The target is large ribosomal subunit protein bL9, from Actinomycetota.

Target sequence: MKIILTNQVDGLGEPGDVVDVKPGFARNYLLPRGFATLWSKGAANQITAIRRARKERAIKSKDHAQEVANWLANNVVTIKTKVGDSGKLFGSVGASDIVEAIAKSGGDKLDKRIVVLAHPIKLAGKHKVELKVHPDVKAQVVVEIVSA

Starting minibinder sequence: SDEEYEELEAILEEAKELYGEYEGELLTTKERITLLIIMLQALYQMMERMRDRDPEEYRRLKREFEEVKRELHAVAREERRERREEAREERQQ

Predicted complex (target, then binder):
């Protein structure tokens, strides 16, 4: 019978290989150990189950994203850096600096890629920064950049 | 039959859609492996039906099969790392 391996099996092959084996070897060794799998009418059911599980996780993720958005809206995040006489920063504040400051202020650890920032911030003071916390959830946080 | 081939195509496309980059962020490693294996099984059966009927389509399907197989190897390596990490955590508890 022809099967697809899901693990490396010495003397037989690697994951993804289509191998022809005796049915007894498949039933008694490969399949029970999870080293191989069979095509079955159950494939559509497996896809449906995975889609449902992902949808449930997406709903939970959106709820968490809303909690994150609420925290961001109710907090001011401070970044201390070197500021010149004119209020211009010696460097700049980017997405990674913002997520680091959020975590230090008691917020969640966030991925810098969610920060909507066209250009690094180069001026001191308060700035409203948008974050796309989830495809369906956008948030704003006030970032206050002050002299160290 | 043509109906069976269309079912295989539908399953392949549904698995590919679910595996997509953005939506894949919410899939577990085991779910990703399951979808990749479903894709390989569908592609293999489609290839068998096309081997003599449409050699050009057979070659296209075979290329896609090899691409999915490479992805399976990468994800299986990732799953192996996760199992090792879980085993370490259990020993430390």
């Amino acid at each position: 019978m022809k099967i697809i391996l899901t693990n490396q099996v010495d003397g037989l092959g690697e994951p993804g290989d289509v191998v022809d084996v005796k049915p007894g070897f498949a039933r008694n060794y490969l399949l029970p150990r999870g080293f191989a799998t069979l095509w079955s009418k159950g494939a559509a059911n497996q896809i449906t189950a995975i889609r449902r599980a992902r949808k449930e996780r997406a709903i939970k993720s959106k709820d968490h994203a809303q909690e994150v958005a609420n925290w961001l809206a109710n907090n001011v995040v401070t970044i201390k850096t070197k500021v010149g006489d004119s209020g211009k920063l010696f460097g700049s504040v980017g997405a990674s600096d913002i997520v680091e400051a959020i975590a230090k202020s008691g917020g969640d650890k966030l991925d810098k890629r969610i920060v909507v920032l066209a250009h690094p911030i180069k001026l001191a003071g308060k700035h409203k920064v948008e974050l796309k916390v989830h495809p369906d959830v956008k948030a704003q946080v006030v970032v206050e950049i002050v002299s160290a | 039959s043509d109906e069976e081939y269309e079912e295989l195509e539908a399953i392949l496309e549904e698995a590919k859609e679910l595996y997509g980059e953005y939506e894949g962020e919410l899939l577990t490693t085991k779910e990703r492996i399951t979808l990749l294996i479903i894709m390989l099984q569908a592609l293999y059966q489609m290839m068998e039906r096309m081997r003599d009927r449409d050699p050009e389509e057979y070659r296209r399907l075979k290329r896609e099969f090899e691409e999915v197989k490479r992805e399976l190897h990468a994800v299986a390596r990732e799953e192996r790392r996760e199992r090792r990490e879980e085993a370490r955590e259990e020993r430390q508890q």

All structures and effects on binding come from computation, not from experiment.

## Variant 1

Q: Could mutating binder leucine 26 to phenylalanine and isoleucine 37 to phenylalanine weaken the interaction with the target?

A: Unlikely; they are predicted to strengthen it, and this variant becomes the parent, the design that further mutations build on. Loop residue Phe26 keeps the backbone hydrogen bond to target Arg57 and contact with Ala58, leaving Arg54 but reaching Ser61 and His134. In helix 2, Phe37 adds target Ile4 to the existing Thr6 contact. The rings plausibly cover more surface, though neither is tested alone.

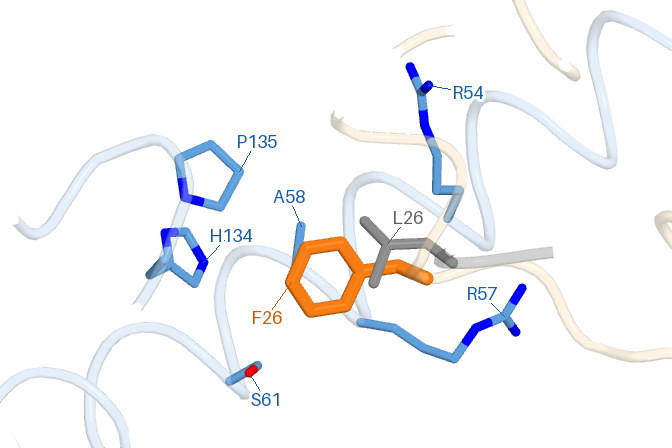
Leucine 26 to phenylalanine near target Arg57, Ala58, Ser61 and His134, with the old side chain gray, the new one orange and target residues blue. Here and below, any dashes link polar atoms that lie close in one sampled model; the text counts only contacts that most of the models share.

## Variant 2

Q: How does alanine 76 to methionine look for binding?

A: Promising: predicted binding improves, making this the parent. Ala76 in helix 3 has no steady target contact, whereas the longer, nonpolar methionine reaches target Pro15.

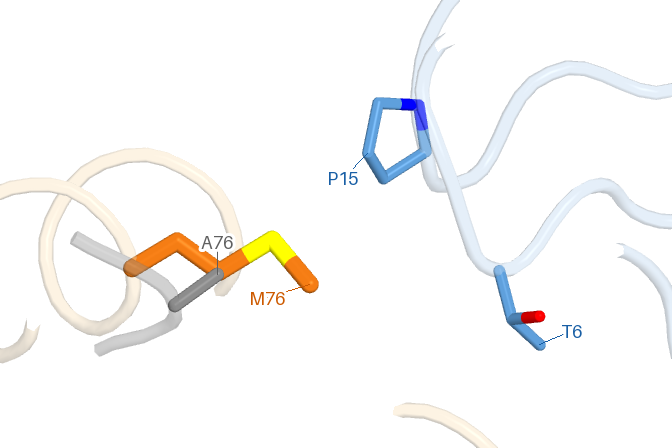
Alanine 76 to methionine, with target Thr6 and Pro15.

## Variant 3

Q: Is it correct to say that tyrosine 44 to arginine with leucine 72 to phenylalanine outperforms the parent?

A: Incorrect; it is predicted to underperform badly. Tyr44 in helix 2 lies against target Lys2 and Val18, and Leu72 in helix 3 against target Pro15. Neither replacement holds a steady contact. Arginine may be ill suited to a nonpolar patch beside a lysine, but the ring at 72 could also be responsible.

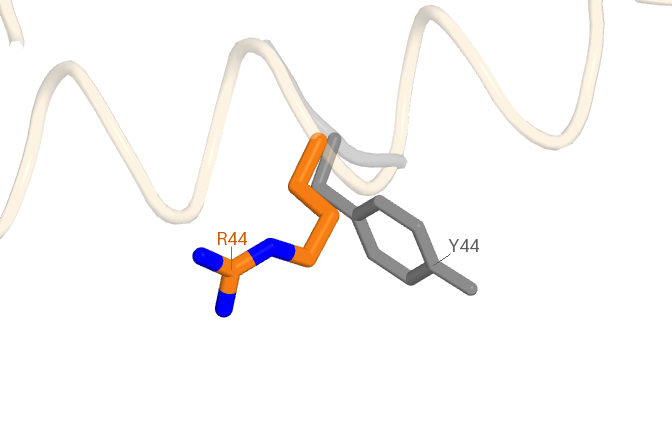
Tyrosine 44 to arginine, with the old binder laid onto the new pose and no target residue close enough to draw.

## Variant 4

Q: Would glutamate 14 to glutamine hurt how this binder sticks to the target?

A: No, likely no real effect, and the parent stays. This helix 1 residue still touches target Ile47 but loses its salt bridge to target Arg51, so that charge pair appears dispensable here.

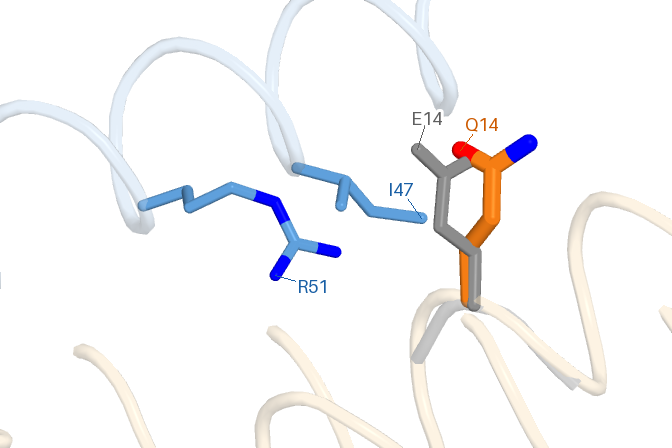
Glutamate 14 to glutamine, with target Ile47 and Arg51.

## Variant 5

Q: With glutamate 21 to tyrosine and isoleucine 38 to methionine, is predicted binding stronger or weaker?

A: Weaker. Glu21 in helix 1 forms salt bridges with target Arg51 and Arg54, while neutral Tyr21 makes no steady contact. Met38 in helix 2 meets target Ala43, Gln46 and Ile47, as isoleucine does. The lost charge is the visible difference, though methionine may also fit less snugly.

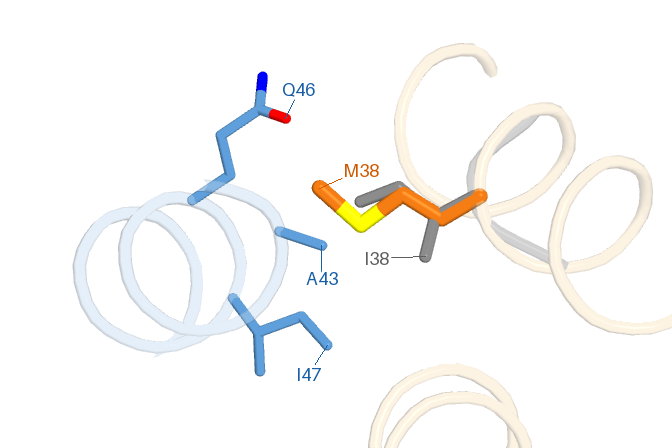
Isoleucine 38 to methionine, with target Ala43, Gln46 and Ile47.

## Variant 6

Q: Do phenylalanine 37 to isoleucine and methionine 76 to leucine cost us anything in binding?

A: Yes, some predicted binding is lost. Ile37 retains target Thr6 but falls short of Ile4, while Leu76 preserves the contact with target Pro15. This suggests that the ring at 37 matters, without clearing the change at 76.

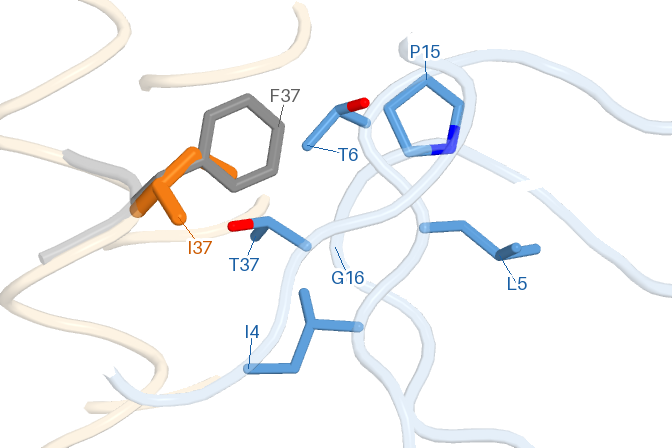
Phenylalanine 37 to isoleucine, with target residues including Ile4 and Thr6.

## Variant 7

Q: Could leucine 40 to alanine weaken the interaction?

A: Yes, it likely weakens it greatly. Leu40 in helix 2 only grazes target Ile4 and Gly16, and alanine only Gly16, too small a difference to explain the result. Neighboring binder Gln41 loses contact with target Thr37 and a hydrogen bond to the Trp39 backbone, so leucine may help seat this helix.

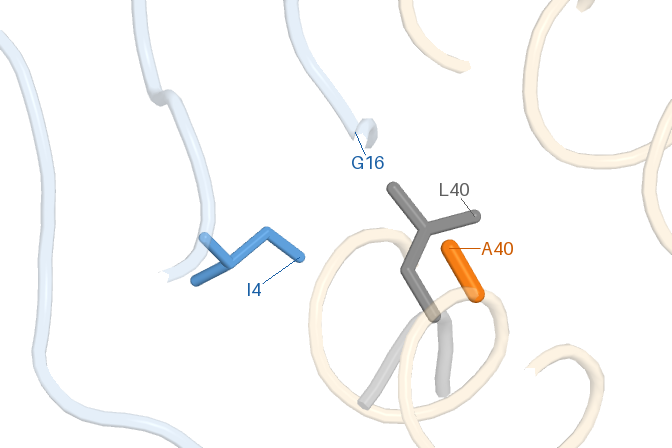
Leucine 40 to alanine, with target Ile4 and Gly16.

## Variant 8

Q: How does binding look with tyrosine 22 to aspartate, glutamate 25 to glycine, glutamine 41 to glutamate and histidine 73 to arginine?

A: Unremarkable, with predicted binding about unchanged, so the parent stays. In the loop, Asp22 trades target Pro135 for a salt bridge to Arg54, and Gly25 gives up only glancing contacts. In helix 3, Arg73 adds salt bridges to target Glu14 and Asp17. However, Glu41 drops the hydrogen bond to the target's Trp39 backbone, and binder Glu21 loses its salt bridges. Gains and losses may cancel.

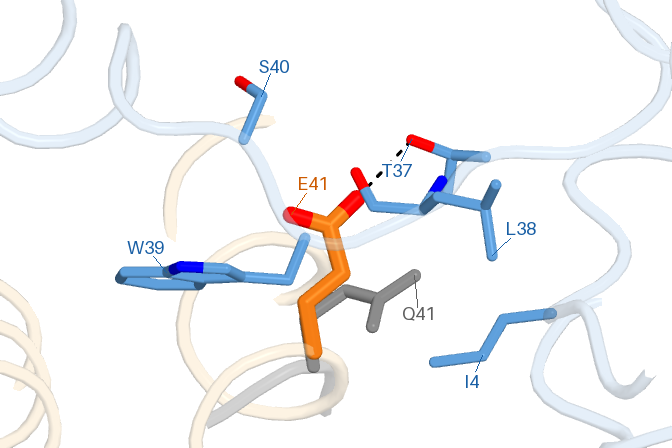
Glutamine 41 to glutamate, with target Ile4, Thr37, Leu38, Trp39 and Ser40.

## Variant 9

Q: Is it correct to say that glutamate 14 to aspartate, glutamate 21 to aspartate, tyrosine 22 to aspartate and tyrosine 44 to leucine together outperform the parent?

A: Correct; the variant is predicted to bind better and becomes the parent. Asp14 keeps the salt bridge to target Arg51. Asp21 exchanges its salt bridges for a backbone hydrogen bond with target Arg54, whose charge now pairs with Asp22. Leu44 keeps target Val18 and swaps Lys2 for Ile4, a good nonpolar match. No single mutation can take the credit.

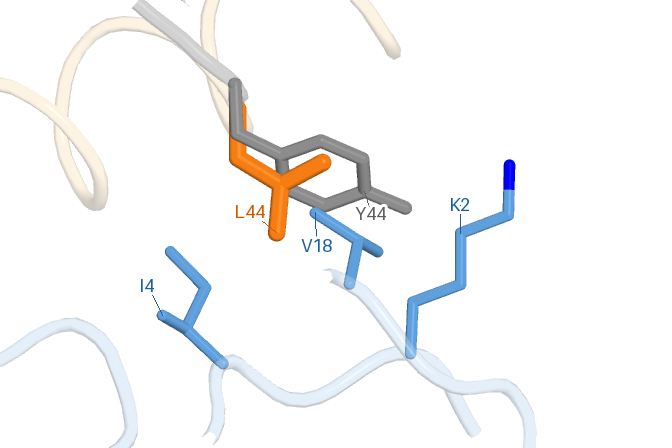
Tyrosine 44 to leucine, with target Lys2, Ile4 and Val18.

## Variant 10

Q: Would alanine 15 to leucine, phenylalanine 26 to threonine, leucine 40 to tyrosine and leucine 44 to phenylalanine hurt how the binder sticks?

A: Yes, they are predicted to hurt severely. The binder cannot be placed reliably, so its new contacts are unknown. In the parent, Ala15 in helix 1 touches target Ile47, and Leu40 and Leu44 lie near target Ile4. Enlarging them may crowd the interface, while threonine removes the ring beside target Ala58 and Ser61.

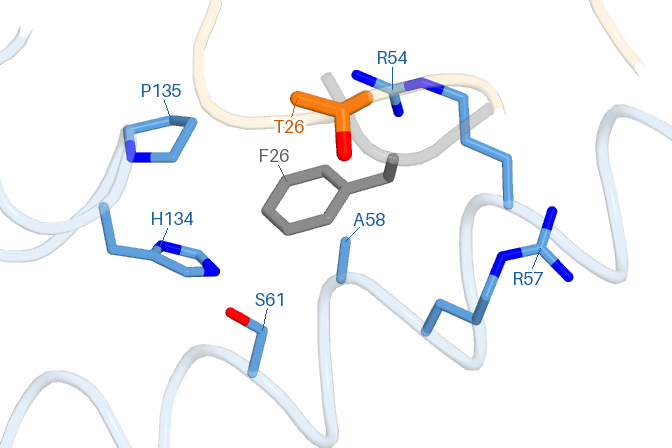
Phenylalanine 26 to threonine, with the variant laid onto the parent's pose near target Arg54, Arg57, Ala58 and Ser61.

## Variant 11

Q: With aspartate 14 to glutamate, phenylalanine 37 to leucine, glutamine 41 to arginine and lysine 69 to arginine, is predicted binding stronger or weaker?

A: Much weaker. Glu14 misses the salt bridge to target Arg51, and Leu37 loses target Ile4, as isoleucine did. Arg41 adds hydrogen bonds to target Gln46 and the Leu38 backbone, and Arg69 in helix 3 keeps the salt bridge to target Asp17. Extra hydrogen bonds do not rescue this combination, and the cause of the drop is not isolated.

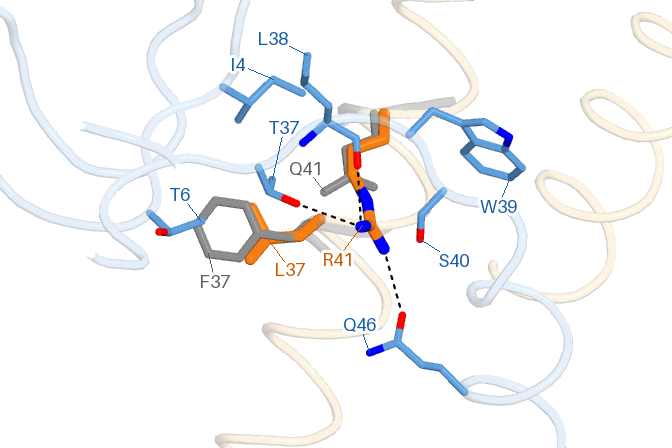
Glutamine 41 to arginine and phenylalanine 37 to leucine, with target residues including Ile4, Thr6, Leu38 and Gln46.

## Variant 12

Q: Does leucine 40 to phenylalanine cost us anything in binding?

A: Yes, the predicted loss is large. The ring makes fuller contact than leucine, resting against target Ile4 and Val18, yet binder Gln41 loses target Leu38 and its hydrogen bond to Thr37. Since shrinking and enlarging position 40 both disturb Gln41, this site probably needs a close fit.

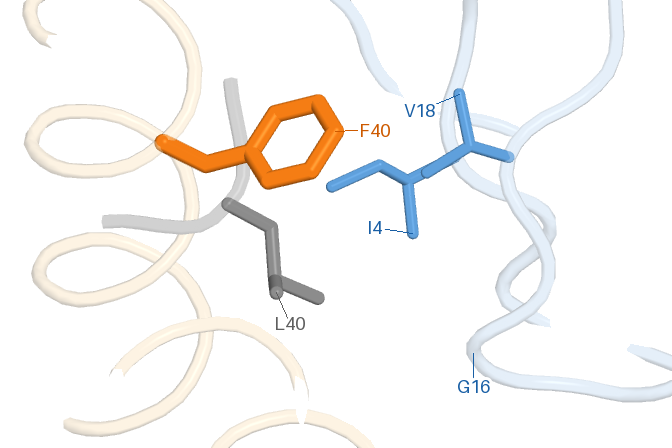
Leucine 40 to phenylalanine, with target Ile4, Gly16 and Val18.

## Variant 13

Q: Could alanine 15 to lysine weaken the interaction?

A: Yes, a sharp weakening is expected. Lysine still touches target Ile47, but binder Asp14 loses that residue and binder Leu18 loses target Ile50. A long, charged side chain may push helix 1 off this nonpolar surface.

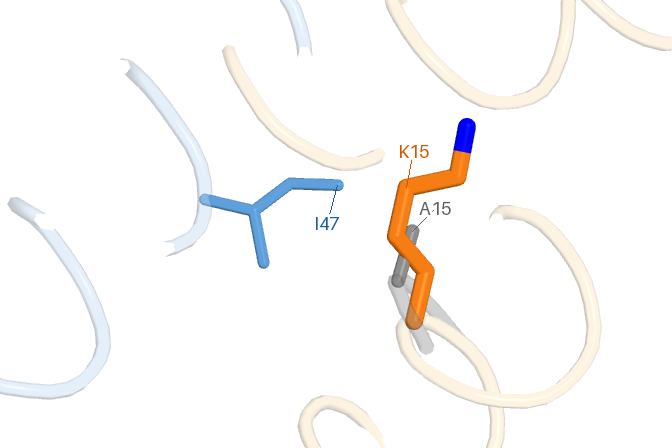
Alanine 15 to lysine, with target Ile47.

## Variant 14

Q: How does binding look with leucine 18 to glutamate, glutamate 25 to asparagine, leucine 35 to methionine and leucine 40 to isoleucine?

A: Poor; predicted binding deteriorates greatly. In helix 1, Glu18 gains salt bridges to target Arg51 and Arg54 but abandons Ile50. In helix 2, Met35 keeps target Ile50 and adds Ile47. Asn25 and Ile40 merely brush target Arg113 and Ile4, respectively. Lost nonpolar cover at 18 and a changed shape at 40 are both plausible causes.

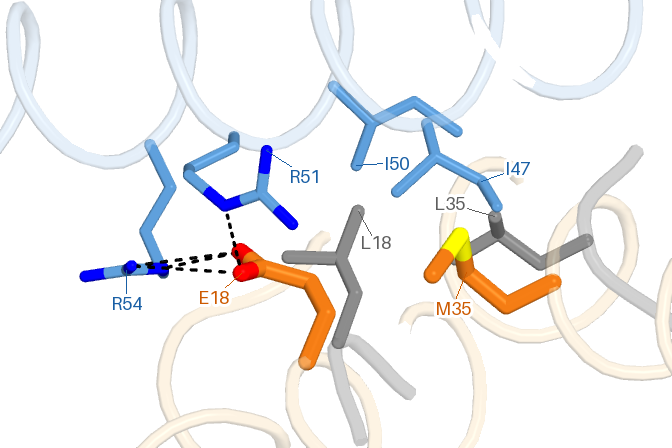
Leucine 18 to glutamate and leucine 35 to methionine, with target Ile47, Ile50, Arg51 and Arg54.

## Variant 15

Q: Is it correct to say that isoleucine 38 to tyrosine outperforms the parent?

A: Incorrect; it is predicted to underperform. Tyr38 keeps target Ala43 and Gln46 but loses Ile47, as do binder Asp14 and Ala15, although binder Leu35 picks it up. The bulky ring probably fits this spot less well than compact isoleucine.

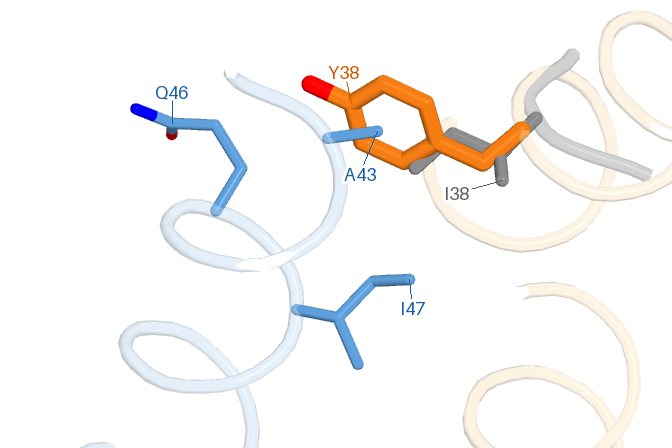
Isoleucine 38 to tyrosine, with target Ala43, Gln46 and Ile47.

## Variant 16

Q: Would glutamate 25 to glycine and threonine 29 to tyrosine hurt how the binder sticks?

A: No, likely no real effect, and the parent stays. Neither loop position 25 nor helix 2 position 29 contacts the target steadily, before or after, which may explain the tolerance.

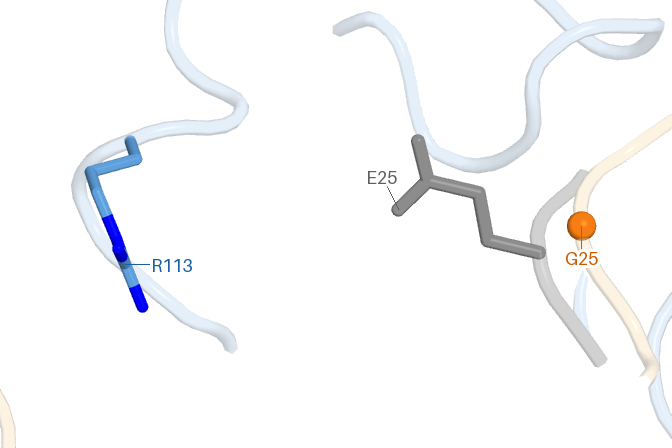
Glutamate 25 to glycine, with target Arg113.

## Variant 17

Q: With isoleucine 11 to threonine, phenylalanine 26 to threonine, leucine 44 to phenylalanine and lysine 69 to glutamate, is predicted binding stronger or weaker?

A: Far weaker. Thr11 in helix 1 keeps target Trp39 but loses Ala44. Thr26 retains only the backbone hydrogen bond to target Arg57, and Phe44 trades target Ile4 for Lys2. Glu69 replaces the salt bridge to target Asp17 with a meeting of like charges. Any of these could contribute.

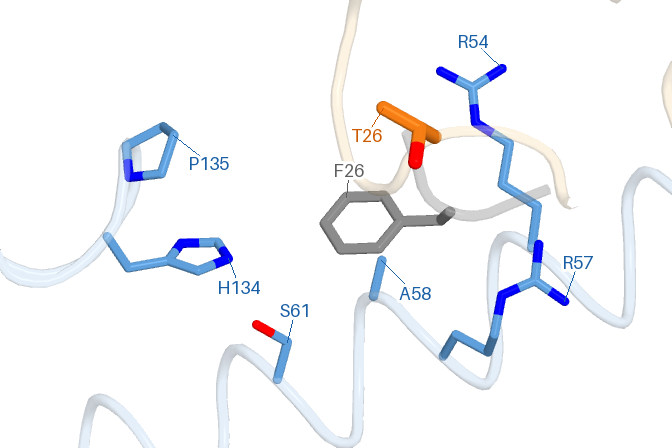
Phenylalanine 26 to threonine, with target residues including Arg54, Arg57, Ala58 and Ser61.

## What the target wants

Variant 9 is the best design, with far better predicted binding than the start and a confidently modelled interface. It carries Asp14, Asp21, Asp22, Phe26, Phe37, Leu44 and Met76.

Final sequence: SDEEYEELEAILEDAKELYGDDEGEFLTTKERITLLFIMLQALLQMMERMRDRDPEEYRRLKREFEEVKRELHAVMREERRERREEAREERQQ

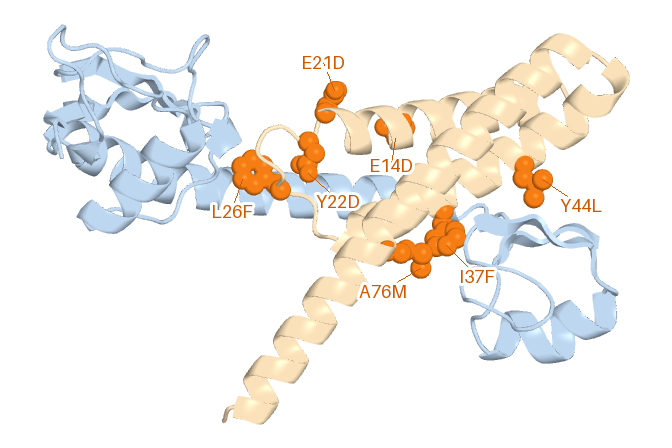
The final complex, with the target pale blue, the binder pale orange and side chains that differ from the start as orange spheres.

The predictions favor well-fitted nonpolar contacts. On the target's helical face, from Ala43 to Ile50, that means a small residue at binder position 15 and aliphatic ones at 11, 18, 35 and 38. Target Trp39 is covered by binder Leu8, Ile11, Gln41, Ala42 and Gln45. Around target Ile4 and Val18, the preferred binder residues are phenylalanine at 37 and leucine at 40 and 44. Target Pro15 suits a long nonpolar side chain at binder position 76, and phenylalanine at 26 fits beside target Ala58 and Ser61.

Complementary charges surround these patches: binder Asp14, Asp22 and Glu31 face target Arg51, Arg54 and Arg57, while binder Glu48 and Lys69 face target Lys2 and Asp17. Added salt bridges do not guarantee a predicted gain, however.

The predictions argue most directly against resizing binder Leu40 or placing lysine at 15 or tyrosine at 38. On evidence from combined mutations, they also disfavor losing the rings at 26 and 37, charging positions 18 or 44, and putting an acid at 69.